The target was a V-SNARE coiled-coil homology domain-containing protein from Phytophthora fragariae, possibly just one domain of it: MPAEPSMVDELMNMHKLIELVGRRIDDVKAKGLDAEVLQRSADMYRKKLNEMENRFCASNSFQCSSAYVVTRAK

The starting design was a 76-residue minibinder: MEKEPIKILKRALKILPKSGVDEKKIKKYSSMVPEIVKEMQKIEKEKKINLKAQMKLFKAMLKLLLAMIDEIAKKP

Predicted structure:
């Protein structure tokens, strides 16, 4: 299988980063600031990450086992 | 060349002044966007699809976005 474990690690790290972005957006909302643009931005980044992950998994299905997919939060 | 992730970074940059973020930090983040665009263009010019390079660039864009949102979330 041509993909290295580091690519799966990068996908997991990017999912963690998107989760952190969401938490910081919640902090912005808690300040009473308009976070609509930030929320739409995070949603678009999440969509793009999913597309990139799907592209990776299409070529590396073994590394996209149910265990990896399940570790992502719904 | 513009893509949705780049547009998102530019939108976040417009929010920073409204949040009282230091002007030097705004200039710092603003200067990083053209560098990301240049790197994206280099990746697009490659004949082979380099998913690893694309993922690293995406991660850099996420880190920049997070840094800007973090500055916005700070309390004075």
């Amino acid at each position: 299988m041509p993909a290295e474990p580091s690519m799966v690690d990068e996908l997991m790290n990017m999912h963690k980063l998107i989760e952190l972005v969401g938490r910081r957006i919640d902090d912005v909302k808690a300040k009473g600031l308009d976070a609509e643009v930030l929320q739409r931005s995070a949603d678009m980044y999440r969509k793009k990450l999913n597309e990139m992950e799907n592209r990776f998994c299409a070529s590396n299905s073994f590394q996209c086992s149910s265990a990896y997919v399940v570790t992502r939060a719904k | 060349m513009e893509k949705e992730p780049i547009k998102i970074l530019k939108r976040a940059l417009k929010i920073l002044p409204k949040s009282g973020v230091d002007e030097k930090k705004i200039k710092k983040y603003s200067s990083m966007v053209p560098e990301i665009v240049k790197e994206m263009q280099k990746i697009e010019k490659e004949k082979k699809i380099n998913l690893k390079a694309q993922m690293k660039l995406f991660k850099a864009m996420l880190k920049l976005l997070l840094a800007m949102i973090d500055e916005i979330a700070k309390k004075p």

The site was a largely nonpolar surface on the target's helices. Binder helix 3 ran along it from the target's Met7 past Met14, Leu17 and Val21 to Val28, while binder helix 1 lay against the target's Val37, Ser41 and Met44. Both helices touched the target's Tyr45. All structures and changes in binding described here came from calculation, not experiment. Each trial was compared with the incumbent, the best design up to that point.

Trial 1 made the swap F58M in binder helix 3, where Phe58 had packed against the target's Met14, Tyr45, Lys48, Leu49 and Met52. Predicted binding was about unchanged, and the starting design remained the incumbent. Met58 kept all these neighbors except Leu49, and the binder's Glu2 gained a salt bridge to the target's Lys48. A long, flexible nonpolar chain could apparently stand in for the ring.

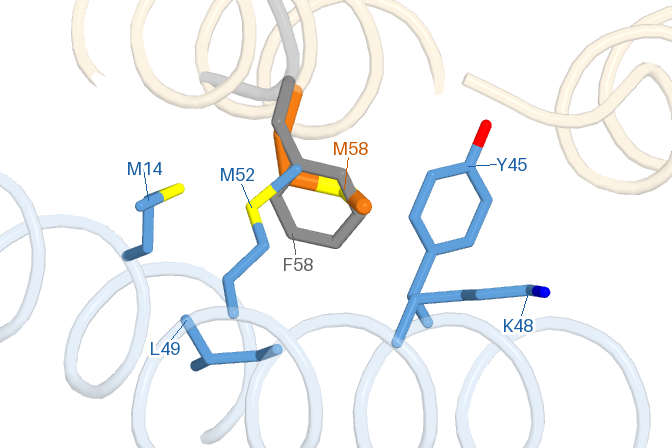
F58M beside the target's Met14, Tyr45, Lys48, Leu49 and Met52, with the old side chain gray, the new one orange and target residues blue. Each close-up shows one of several predicted models, with close polar atoms joined by dashes; the text counts only contacts that most of the models share.

Trial 2, E4D, shortened an acidic residue in binder helix 1 that had rested on the target's Met44. The calculation had no real preference, so the swap was dropped. Asp4 made no steady contact with the target, suggesting that the Met44 contact had contributed little.

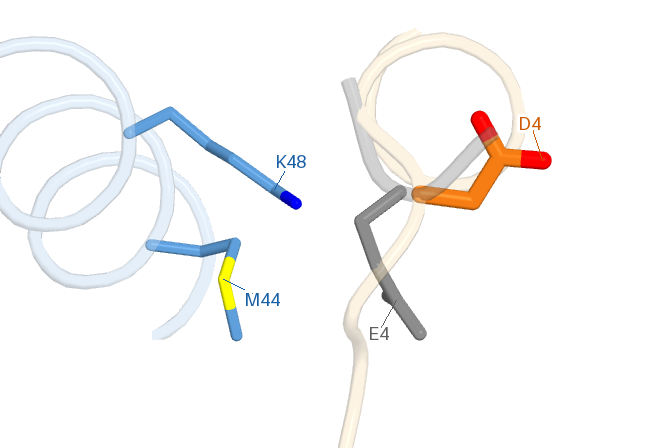
E4D with the target's Met44 and Lys48.

Trial 3 combined L62F/L66D/D70G/K74I in binder helix 3. Leu62 had packed on the target's Met14, Leu17, Ile18 and Tyr45, and Leu66 on its Leu20, Val21 and Arg24. Asp70 had formed a salt bridge with that arginine, while Lys74 had only grazed the target's Lys31. The result was a large predicted loss, and the set was discarded. The binder could not be placed reliably, so new contacts were unknown. A bulky ring, a charge on a nonpolar patch and a helix-weakening glycine were all plausible causes, but none was isolated.

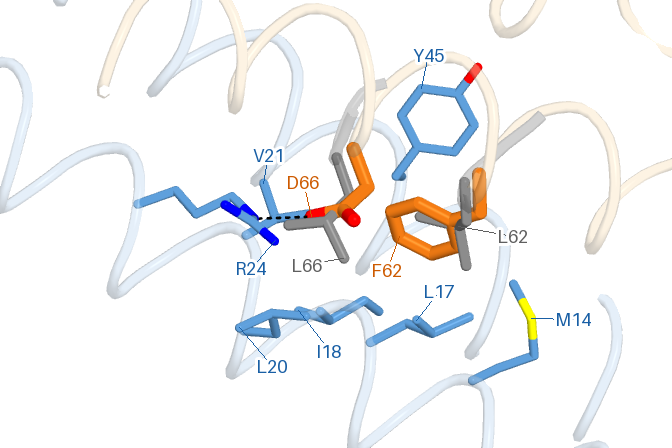
L62F and L66D among the target's Met14, Leu17, Ile18, Leu20, Val21, Arg24 and Tyr45.

Trial 4 tested K75E in the binder's C-terminal loop, where Lys75 had scarcely reached the target's Lys31. It was predicted to bind about as well as the incumbent, which stayed. Glu75 made a backbone hydrogen bond to Lys31 but no salt bridge, so reversing the charge seemed to offer little.

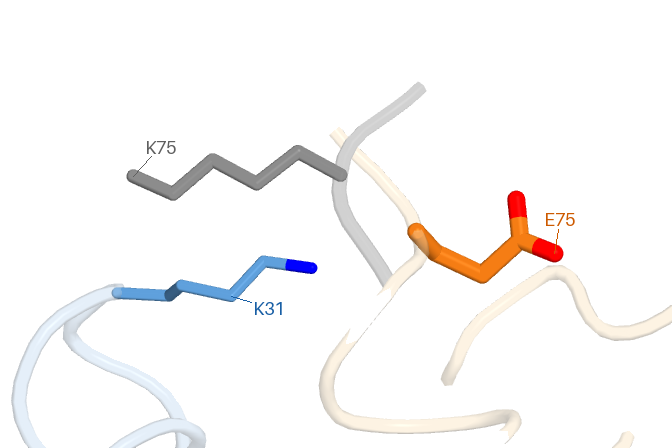
K75E next to the target's Lys31.

Trial 5, K75L, replaced the same lysine, with its faint contact to the target's Lys31, by a nonpolar residue. This design was predicted to bind more tightly and became the incumbent. Leu75 made a backbone hydrogen bond to Lys31, and the binder's Met55 lost touch with the target's Glu10. Since glutamate had made the same kind of bond without benefit, the contacts did not explain the gain.

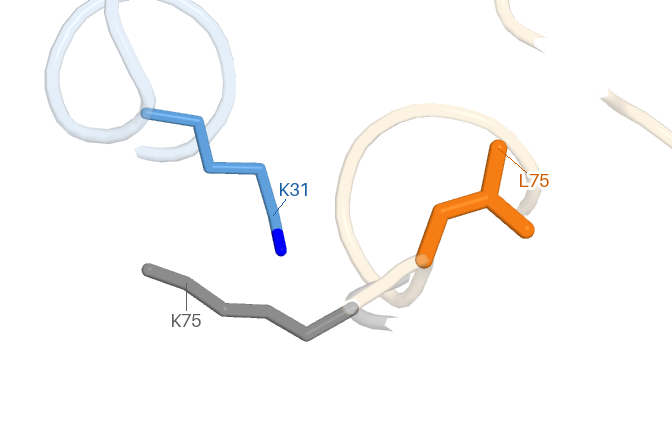
K75L next to the target's Lys31.

In trial 6, L62I changed the shape of the binder side chain that sat among the target's Met14, Leu17, Ile18 and Tyr45. The calculation favored it, and it joined Leu75 in the incumbent. Ile62 touched the same residues, while the binder's Arg11 no longer lay close to the like-charged target Arg40. Isoleucine has leucine's volume but branches nearer the backbone, which may have fitted this pocket better. The eased repulsion could also have helped.

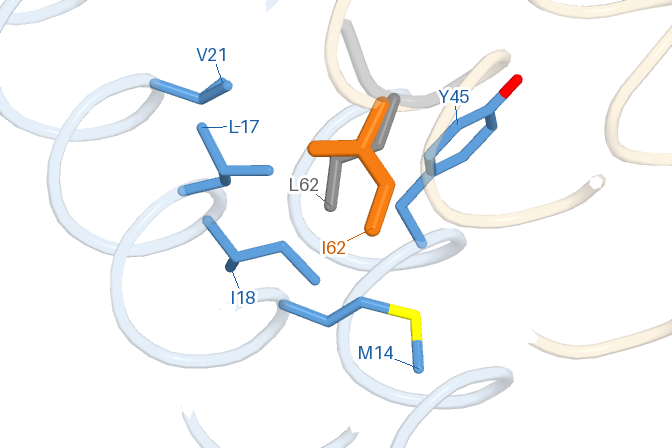
L62I among the target's Met14, Leu17, Ile18, Val21 and Tyr45.

Trial 7, I72V, trimmed a methyl group near the end of binder helix 3, where Ile72 had packed on the target's Val28. A predicted loss followed, and isoleucine was retained. Val72 still touched Val28, although the binder's distant Met55 lost the target's Phe56. The shorter chain probably covered this end of the site less fully.

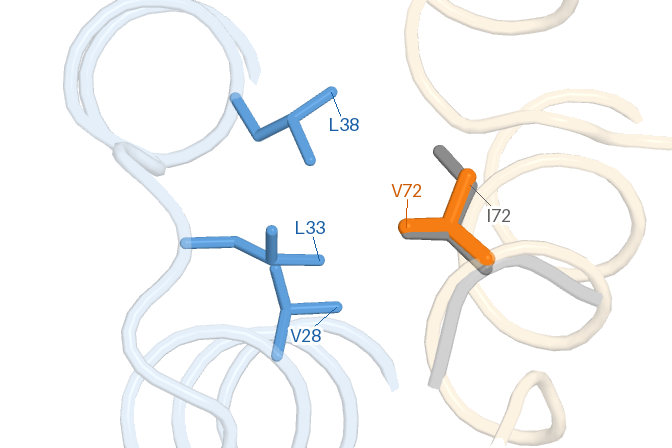
I72V with the target's Val28, Leu33 and Leu38.

Trial 8 made the same trim with I62V, in the pocket lined by the target's Met14, Leu17, Ile18 and Tyr45. The variant was predicted to bind more weakly and was set aside. Val62 kept those neighbors, but the packing around it shifted. The binder's Arg11 and Phe58 picked up the target's Val37 and Ile18, respectively, while its Leu51, Met55 and Lys59 lost the target's Met7, Phe56 and Leu17. Branching near the backbone was apparently insufficient without isoleucine's volume.

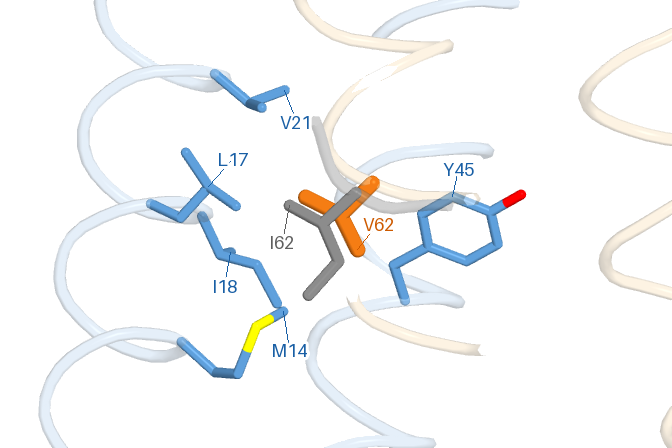
I62V among the target's Met14, Leu17, Ile18, Val21 and Tyr45.

Trial 9 introduced E2K/L9V/I62Y/D70T. The binder's Glu2 and Leu9 had just brushed the target's Lys48 and Tyr45, respectively, Ile62 had filled the pocket by the target's Ile18, and Asp70 had paired with its Arg24. The calculation strongly disfavored the set, and the incumbent stood. Tyr62 gave up the target's Leu17, reached its Val21 and hydrogen-bonded to the backbone of its Ala42. Thr70 hardly touched Arg24, Lys2 had no steady partner, and Val9 remained marginal. Helix 3 also lost packing on the target's Met7 and Phe56. An oversized ring may have displaced the helix, though the swaps were not tested separately.

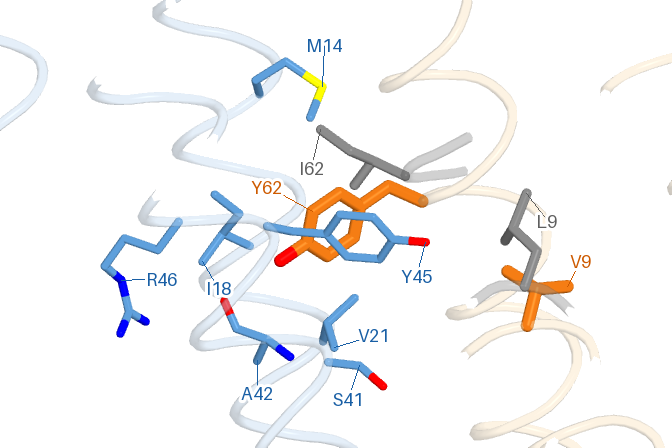
I62Y and L9V with the target's Met14, Ile18, Val21, Ser41, Ala42, Tyr45 and Arg46.

Trial 10, I8E, put a charge in binder helix 1 where Ile8 had packed on the target's Ser41, Met44 and Tyr45. Predicted binding held roughly level, so the swap was not adopted. Glu8 preserved that packing and hydrogen-bonded to Ser41, and the binder's Leu9 settled against Tyr45. At this partly polar edge, the new bond may have offset the cost of shielding a charge from water.

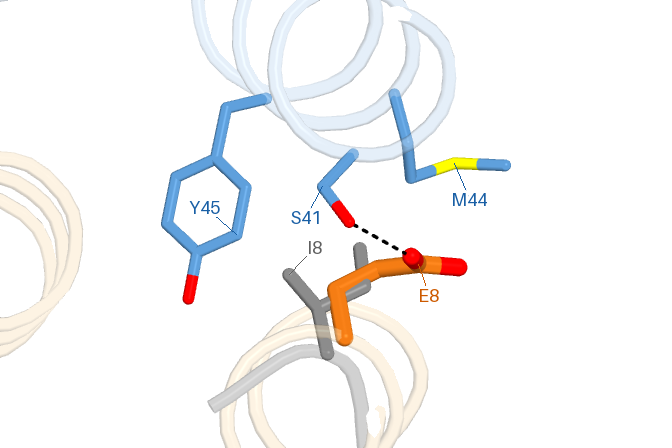
I8E against the target's Ser41, Met44 and Tyr45.

Trial 11 tried F58D, replacing the binder ring that lay against the target's Met14, Tyr45, Lys48, Leu49 and Met52. This design was predicted to bind far more weakly and was rejected. Asp58 formed a salt bridge with Lys48 and still touched Met52, but left the other residues. The binder's Lys59 and Ile62 also lost the target's Met14. Given that methionine had been tolerated, the position seemed to need nonpolar bulk, for which an ion pair was a poor substitute.

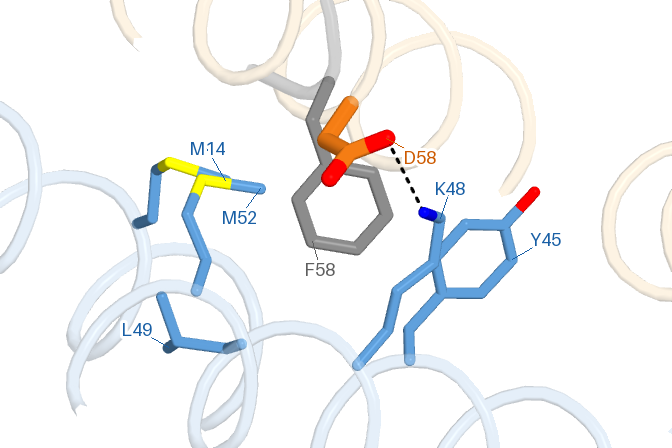
F58D beside the target's Met14, Tyr45, Lys48, Leu49 and Met52.

Trial 12 was K52A/F58L/L65D/L75A. In the incumbent, the binder's Lys52 had paired with the target's Glu4 and packed on its Met7. Phe58 had occupied the pocket by the target's Tyr45, Leu65 had packed on that tyrosine, and Leu75 had made its backbone bond to the target's Lys31. The combination was disfavored by the calculation and went no further. Ala52 lost the salt bridge and barely reached Met7, while Ala75 kept the backbone bond. Asp65 touched Tyr45 and hydrogen-bonded to it and to the target's Ser41, but the binder's Leu58, Pro5 and Ile8 all lacked contact with the tyrosine. Poorer coverage of that ring was a likely cause, though no single swap could be blamed.

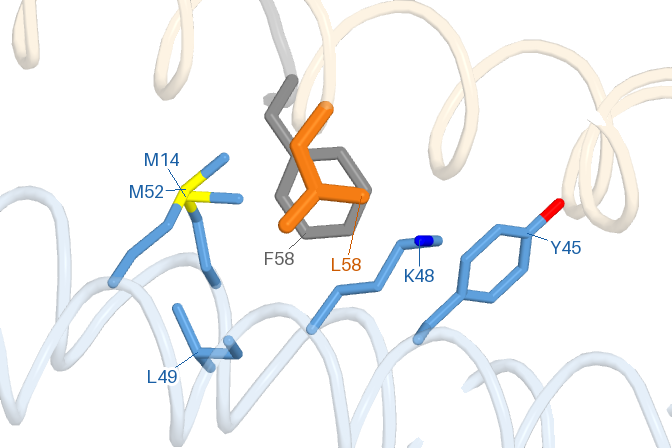
F58L beside the target's Met14, Tyr45, Lys48, Leu49 and Met52.

Trial 13, K52R, altered the binder lysine that had contacted the target's Glu4 and Met7. There was no clear predicted gain or loss, and the incumbent was unchanged. Arg52 stayed on Met7 and traded the salt bridge for a hydrogen bond to the backbone of the target's Pro5, apparently an even exchange.

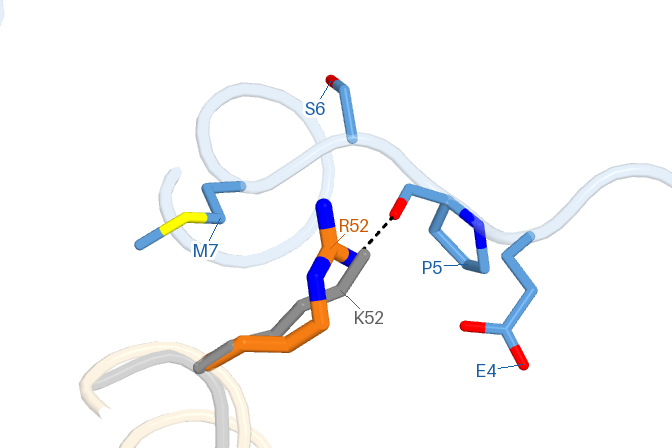
K52R near the target's Glu4, Pro5, Ser6 and Met7.

Trial 14, I62M, offered an unbranched chain where the binder's Ile62 had met the target's Met14, Leu17, Ile18 and Tyr45. Binding was predicted to weaken, so Ile62 stayed. Met62 missed Leu17, and the binder's Met55 exchanged the target's Phe56 for Glu10. Alongside leucine and valine, this suggested that the pocket was sensitive to both shape and size.

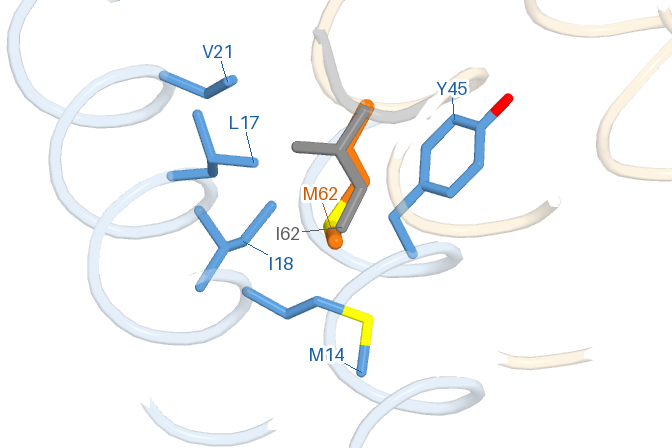
I62M among the target's Met14, Leu17, Ile18, Val21 and Tyr45.

Trial 15 brought together I8Q/K52R/K59L/I69V. The binder's Ile8 had touched the target's Ser41, Met44 and Tyr45, and Lys52 its Glu4 and Met7. Lys59 had paired with the target's Glu10 while lying on Met14 and Leu17, and Ile69 had packed on the target's Arg24, Ile25 and Leu38. The calculation rated the set about equal to the incumbent, and it was not kept. Gln8 hydrogen-bonded to Ser41 but left Tyr45, Leu59 retained only Met14, and Val69 kept its neighbors. Arg52 added the backbone bond to the target's Pro5, and both it and the binder's Lys56 paired with the target's Glu4. Gains and losses may have canceled.

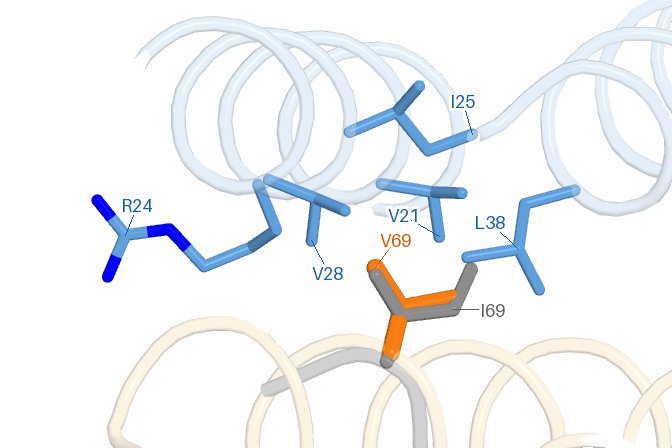
I69V with the target's Val21, Arg24, Ile25, Val28 and Leu38.

Trial 16 applied I8E/A12V/I15V/K52R. In binder helix 1, Ile8 had lain on the target's Ser41, Met44 and Tyr45, Ala12 had lacked a steady contact, and Ile15 had touched the target's Val37 and Leu38. Lys52 had met the target's Glu4 and Met7. The set gave a predicted gain and became the incumbent. Glu8 left Tyr45 but hydrogen-bonded to Ser41 and formed a salt bridge with the target's Arg40. Val12 reached Leu38, Val15 kept only Val37, and Arg52 again bonded to the backbone of the target's Pro5. The binder's Leu9 and Ile72 gained packing on Tyr45 and Leu38, respectively. Because I8E and K52R had each been neutral alone, the benefit probably involved one or both valines or the swaps acting together.

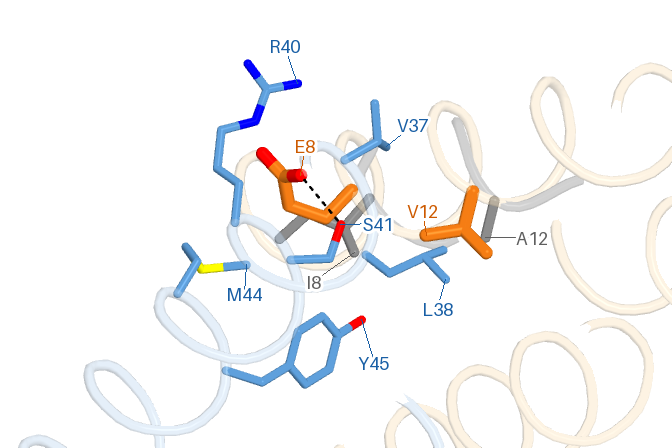
I8E and A12V facing the target's Val37, Leu38, Arg40, Ser41, Met44 and Tyr45.

Trial 17, D70K, reversed the charge of the binder residue that had formed a salt bridge with the target's Arg24. Predicted binding was much the same, and Asp70 was retained. Lys70 packed against the arginine instead, implying that the ion pair had been dispensable, perhaps because water screened the charges.

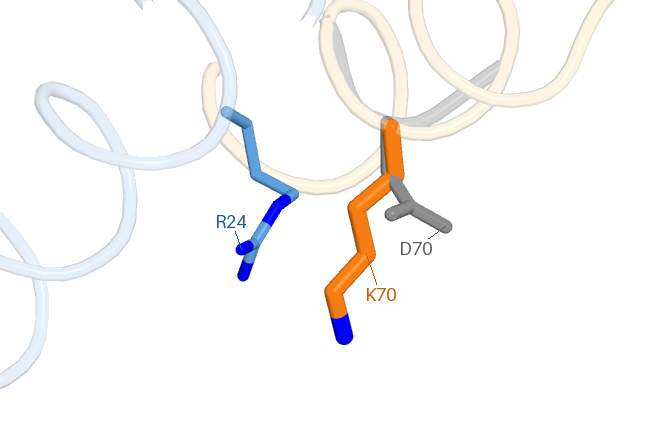
D70K next to the target's Arg24.

The best design overall was the one from trial 16, carrying I8E/A12V/I15V/K52R/L62I/K75L. It had a confidently modelled interface and was predicted to bind far more tightly than the starting design: MEKEPIKELKRVLKVLPKSGVDEKKIKKYSSMVPEIVKEMQKIEKEKKINLRAQMKLFKAMIKLLLAMIDEIAKLP

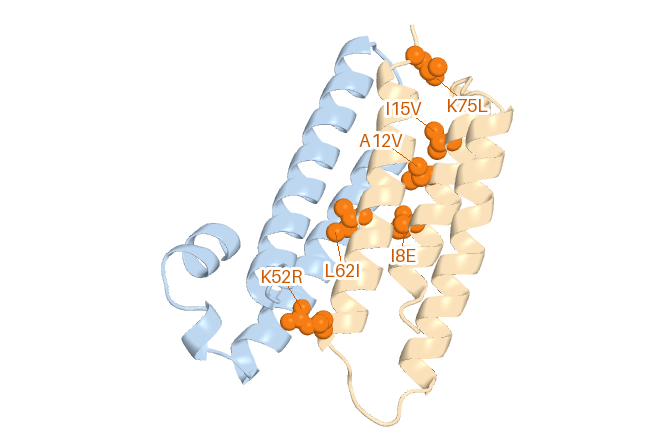
The final complex, with the target pale blue, the binder pale orange and side chains that differ from the start as orange spheres.

For this target, the predictions favored a well-fitted nonpolar face on binder helix 3. Position 58 needed a large hydrophobic side chain, phenylalanine or methionine, beside the target's Met14 and Tyr45. Isoleucine was preferred over leucine, valine and methionine at 62, and over valine at 72. The binder's Leu51, Met55, Leu65, Leu66 and Ile69 completed that face, though none was varied alone. In helix 1, the favored combination placed Glu8 by the target's Arg40 and Ser41, with valines at 12 and 15 over its Leu38 and Val37. Leucine was favored at binder position 75 for unclear reasons, while single swaps at 4, 52 and 70 mattered little.

The calculations argued against aspartate at binder position 58 and against shrinking 62 or 72. Less certainly, since these appeared only in combinations, they also argued against aromatic rings at 62 and aspartate at 65 or 66. New polar bonds generally did not make up for lost packing in the center of the site.